# Shaping a minibinder against a DsrE family protein

A tyrosine on a helix of the target, a DsrE family protein from the Terrabacteria group, lies within reach of two helices of a 90-residue minibinder. Nearby on the target are a loop cysteine, two leucines and several charged side chains.

Target sequence: MKHLVVLWKTSNLTDINELVFPYIYNSKIKKWWDEVEVIIWGDSQRAIYENVVVQNNIKKMMEAGVMFHACKKCAEDLCLIDFLESQNIDVQYTGVLLTERLQSDAKVITF

Starting binder: GNMVERVREAIRRGKRRLEEILEEVSSPREQIALIQELAGEMLERSRAVVKRLKAEGSEEAERELAEAKKLFNEFMAEIYGTAHEIYDQL

A model of the two together, with the target as the first chain:
Amino acid sequence: MKHLVVLWKTSNLTDINELVFPYIYNSKIKKWWDEVEVIIWGDSQRAIYENVVVQNNIKKMMEAGVMFHACKKCAEDLCLIDFLESQNIDVQYTGVLLTERLQSDAKVITF
Amino acid sequence: GNMVERVREAIRRGKRRLEEILEEVSSPREQIALIQELAGEMLERSRAVVKRLKAEGSEEAERELAEAKKLFNEFMAEIYGTAHEIYDQL
């Protein structure tokens, strides 16, 4: 099984809209990967909260079957837990998840 | 402490700004842009308050932190809900 894990850290909107999201979405839609999983890790959570277009693009990708997990520690520090849950985004402590993926056959890339 | 009262005051000002945007700005796209700017300002304030109260670490600071998080979460939900509602009507 070809499993992509994306550590999404960047809050740079140009990179998000022109590189990060296009790669994640195409990875799923064009079946370049069997599973596509995104860990929203750090300041990327600001980009989501501050930008309705980013919010809507995540919804589109989740509808396509991309999995999103938000770092709970980051969300607590930013007061964004309720917001992320309102977007139907899974909020969890992601350190264990990331470690399990790095120790597996999944391929992990950071943006 | 007076940190919770400072948070309440910041939120009151933010609510007034949000009302002002909705009442005085005619373009929905400009309304969204200004509301997103307000969202960023409130997010930065919430980050600063959380950081300061965690650094203090006292029992009183912990109680203030819990209340501050609740207040910010409630208003931040109002902000993003308002922006999204306007966006859906474009």

None of these binders has been made or assayed, so every structure and outcome is a prediction. Binder helices 2 and 3 face the tyrosine, Y49, and the cysteine, C79. Each design is built from and compared with the current lead, initially the starting binder.

## A39W

Binder A39, on helix 2, rests against target Y49. What happens when it becomes tryptophan?

Prediction: The design ranks far worse, and no reliable complex emerges. Two aromatic rings can stack well, but the space beside Y49 probably cannot hold a side chain this large.

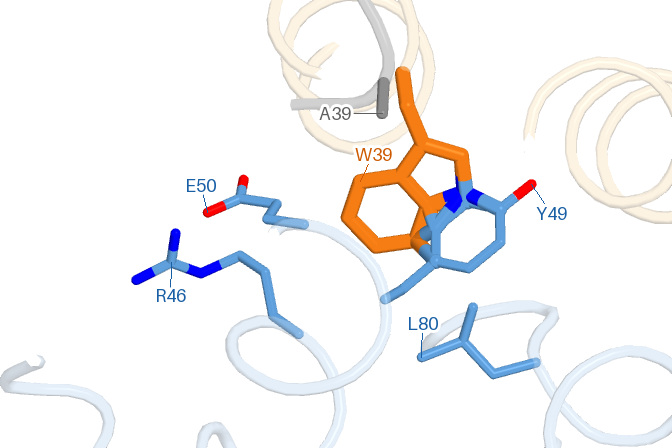
A39W near target R46, Y49, E50 and L80, with the old side chain gray, the new one orange and target residues blue. In every panel, a dashed line is a polar contact in that particular model; the description keeps to bonds found in a majority of the models.

## M76R

Binder M76, on helix 3, touches target Y49, C79 and L80, and its backbone hydrogen-bonds to Y49. How does arginine compare?

Prediction: It ranks worse. R76 touches the same residues and hydrogen-bonds to the C79 backbone, but the bond to Y49 disappears. Placing a charge among these largely nonpolar neighbors likely costs more than it returns.

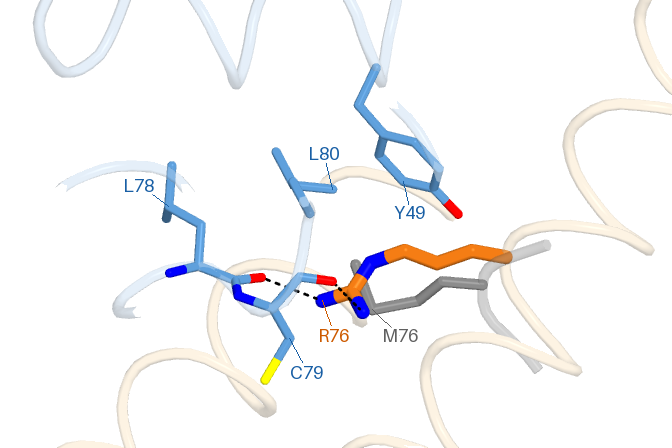
M76R with target Y49, L78, C79 and L80.

## A39T

Binder A39 meets target Y49 with only a methyl group. How does threonine fare there?

Prediction: Threonine ranks far worse, leaving the binder's placement uncertain. Together with tryptophan, this suggests very little spare room, though threonine also suits helices less well than alanine.

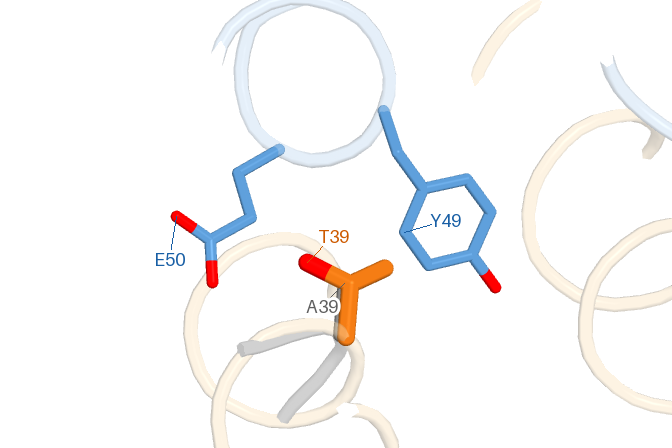
A39T beside target Y49 and E50.

## V50S and K69E

Binder V50, on helix 2, contacts target D77, while binder K69, on helix 3, lies against target C79. What follows when they become serine and glutamate?

Prediction: The pair ranks far worse, without a dependable bound structure. Serine gives up nonpolar surface, and glutamate may be repelled by D77, but the two effects cannot be separated.

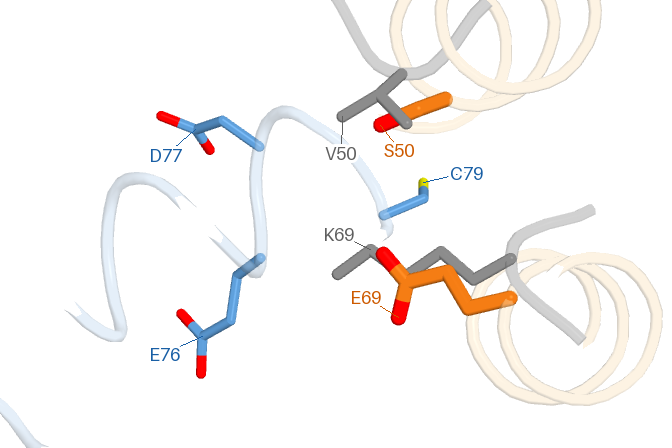
V50S and K69E near target E76, D77 and C79.

## M76L

Binder M76 nestles among target Y49, C79 and L80. What does leucine do in its place?

Prediction: This design ranks better and becomes the current lead. L76 keeps those contacts and the backbone hydrogen bond to Y49. Elsewhere, binder K69 gains a salt bridge to target D77, and binder N73 hydrogen-bonds to the backbone of target I81 and D82, while binder Q36 lets go of target E50 and V52. Leucine plausibly fills the same nonpolar space with less flexibility to surrender.

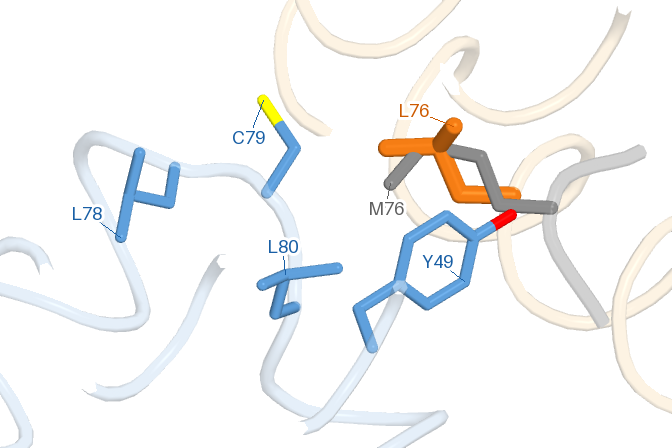
M76L among target Y49, L78, C79 and L80.

## F72N

Binder F72, on helix 3, leans on target C79. How does the design respond to asparagine?

Prediction: Its rank is worse. N72 still reaches C79, and binder Q36 regains target E50 and V52. A small polar amide probably covers the cysteine less effectively than a phenyl ring.

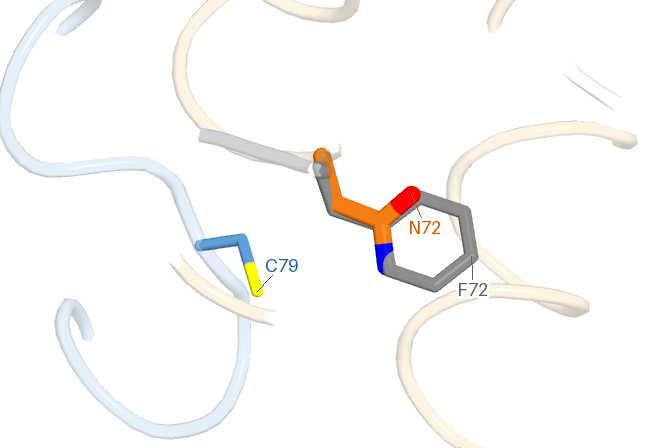
F72N next to target C79.

## V50R

In the current lead, binder V50 only grazes target D77 and C79. What comes of placing arginine near that aspartate?

Prediction: The result ranks far worse, and the binder cannot be placed with confidence. Despite the complementary charge, arginine may be too long for this spot.

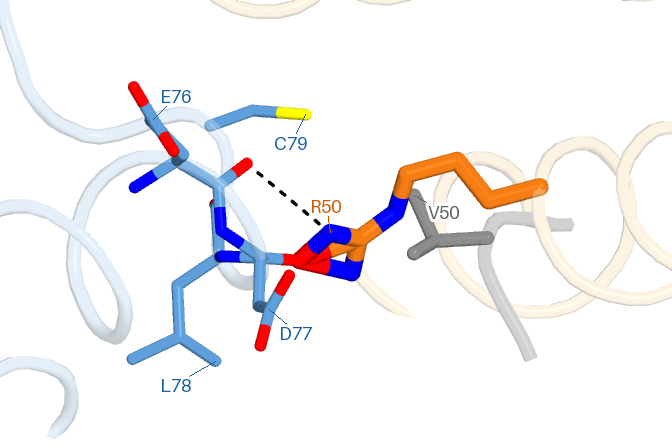
V50R with target E76, D77, L78 and C79.

## A10K and L76S

Binder A10, on helix 1, has no consistent target contact, whereas binder L76 touches target Y49, C79 and L80. What if they become lysine and serine?

Prediction: Together they rank far worse. K10 also lacks a steady partner. S76 retains Y49 but loses C79 and L80, and the bridge from binder K69 to target D77 goes too. Lost nonpolar packing is a plausible cause, although neither change is tried alone.

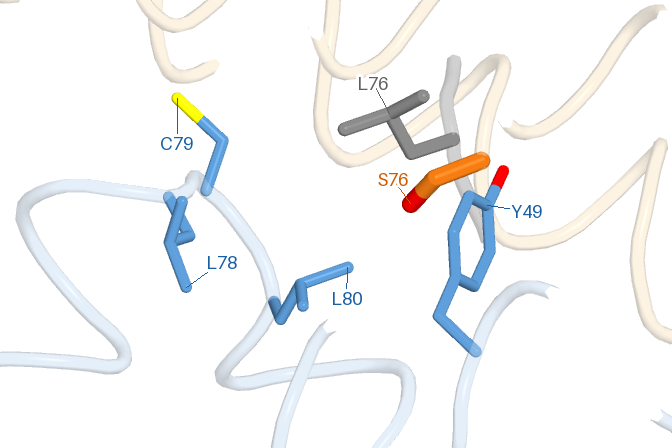
L76S with target Y49, L78, C79 and L80.

## E44M

Binder E44, on helix 2, forms a salt bridge with target R46 in the starting complex but merely brushes it in the current lead. Where does methionine rank?

Prediction: It ranks far worse. M44 makes no lasting target contact, and the contacts do not explain so large a drop. Longer-range attraction to R46 might matter.

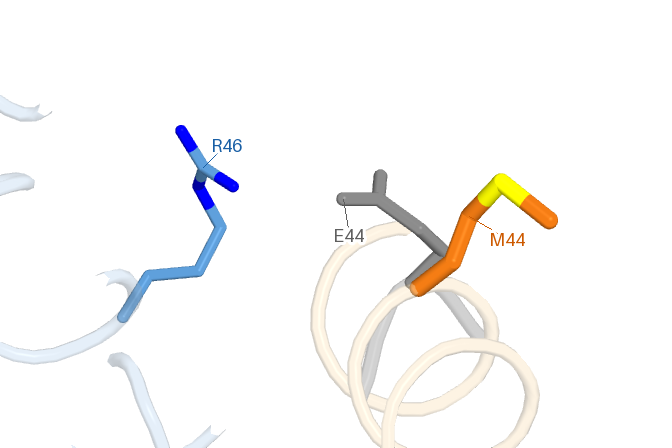
E44M beside target R46.

## L43M

Binder L43, on helix 2, is surrounded by target R46, Y49, E50 and L80. What is the effect of the similarly sized methionine?

Prediction: The design ranks far worse and yields no trustworthy arrangement. Both side chains are nonpolar, so leucine's branched shape may be what fits here.

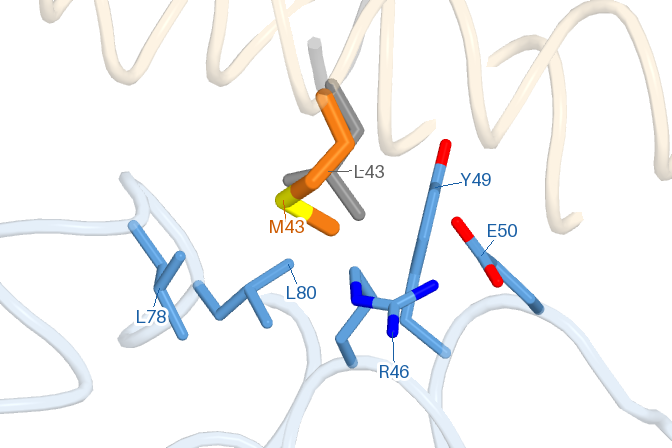
L43M among target R46, Y49, E50, L78 and L80.

## A39V and V50I

Binder A39 sits against target Y49, and binder V50 skims target D77 and C79. How do valine and isoleucine, respectively, compare?

Prediction: The combination ranks far worse, with the binding geometry unresolved. Both changes add bulk, so crowding at either position would fit the earlier results.

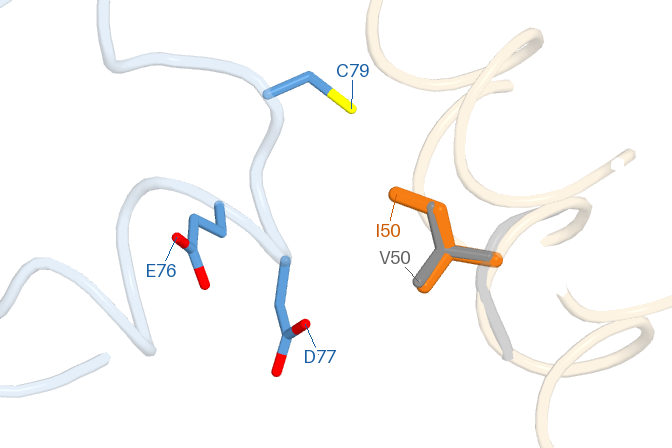
V50I laid onto the earlier design's pose, near target E76, D77 and C79.

## V50L

Binder V50 has only glancing contact with target D77 and C79. What happens with leucine?

Prediction: Leucine ranks far worse. L50 settles against C79, but binder K69 loses its bridge to D77, binder N73 its hydrogen bond to target D82, and binder L76 its contact with target L80. A larger residue here seems to disturb neighboring interactions.

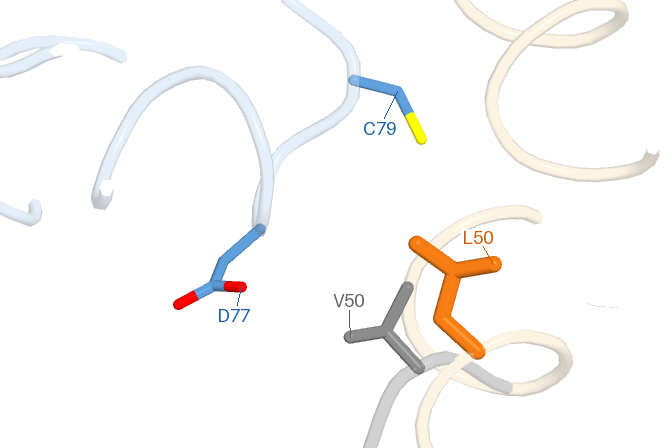
V50L beside target D77 and C79.

## K69N

Binder K69 pairs with target D77 and runs alongside target C79. How does asparagine fare?

Prediction: This change ranks far worse, and no convincing complex forms in the model. Short, neutral asparagine cannot make the salt bridge and probably offers C79 less surface.

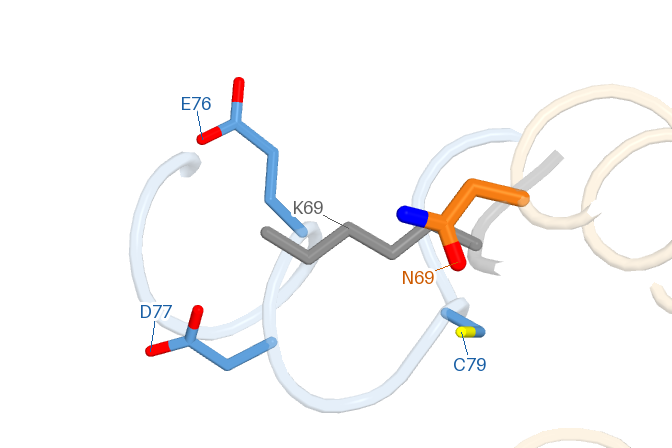
K69N near target E76, D77 and C79.

## R47G and K69L

Binder R47, on helix 2, touches target L78 and sits near the like charge of target R46. Binder K69 engages target D77 and C79. What do glycine at 47 and leucine at 69 bring?

Prediction: They rank far worse, giving no reliable orientation. Leucine removes the positive charge, as every other change at 69 does, and glycine may loosen helix 2. Either could be responsible.

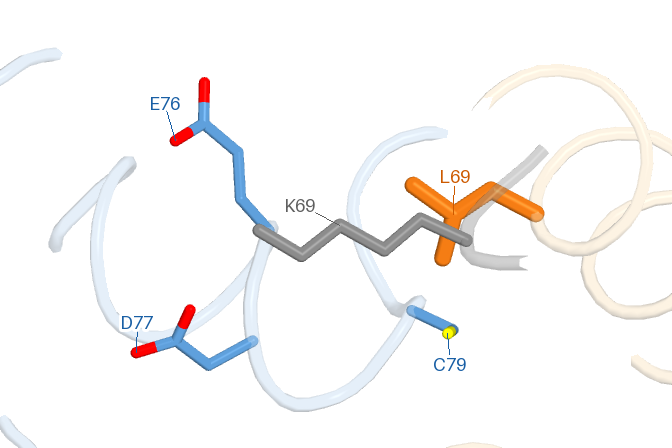
K69L near target E76, D77 and C79.

## G40I

Binder G40, on helix 2, scarcely reaches target E50. What happens when it becomes isoleucine?

Prediction: The design ranks better, so G40I joins M76L in the current lead. I40 now lies against E50, probably covering the nonpolar stem of that glutamate. Replacing glycine may also steady the helix.

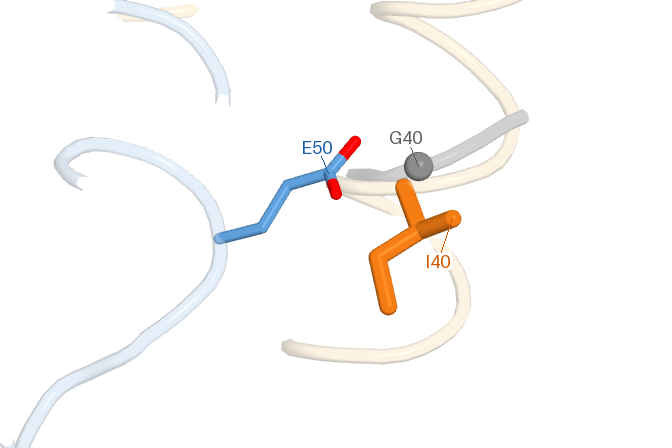
G40I next to target E50.

## A10K and R47I

Binder A10 still has no regular target partner. In the current lead, binder R47 forms a salt bridge with target D43, touches target L78 and lies close to target R46. How do lysine at 10 and isoleucine at 47 compare?

Prediction: The pair ranks better, and both changes are kept. K10 makes no steady contact, while I47 gives up the salt bridge and fits against R46 and L78. Binder Q36 and Y80 gain hydrogen bonds to the backbone of target V52 and Y49, respectively. Trading charge repulsion for packing is a reasonable explanation, but a contribution from K10 cannot be excluded.

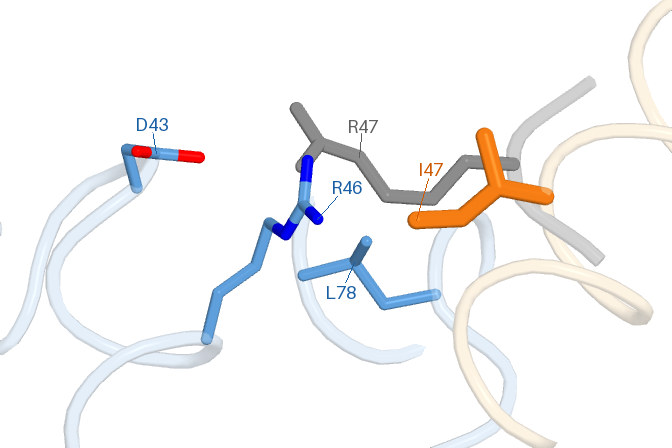
R47I with target D43, R46 and L78.

## A10K, G40I, R47I and M76L together

The best design overall carries these four changes. It ranks far better than the starting binder, and its interface is predicted with confidence.

Final binder: GNMVERVREKIRRGKRRLEEILEEVSSPREQIALIQELAIEMLERSIAVVKRLKAEGSEEAERELAEAKKLFNEFLAEIYGTAHEIYDQL

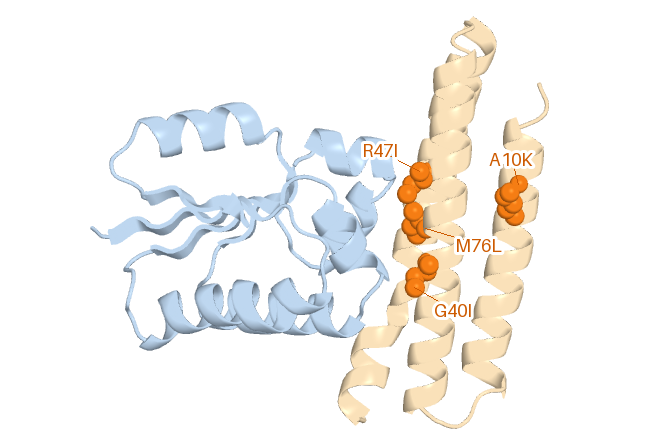
The whole final complex, with the target pale blue, the binder pale orange and side chains that differ from the start as orange spheres.

## What this target wants from a binder

The predictions favor a closely fitted nonpolar center over target Y49, C79 and L80. On the binder, that means small alanine at 39, leucine rather than methionine at 43 and 76, and phenylalanine over asparagine at 72. Isoleucine suits position 40, facing target E50. It also appears to suit 47, facing target R46 and L78, though that evidence comes paired with A10K.

Polar contacts surround this center in the final model. Binder K54 and K69 form salt bridges with target D77, binder N73 hydrogen-bonds to target I81 and D82, and binder Q36, Y80 and H84 add further hydrogen bonds. Of these, only K69 is varied, and every design replacing it ranks far worse.

The predictions argue against added bulk at binder positions 39 and 50, against a charged or small polar residue at 76, and for keeping E44. Light contact is a poor guide to what can change: binder G40, E44 and V50 all make only faint contact, yet only at 40 does a replacement improve predicted binding.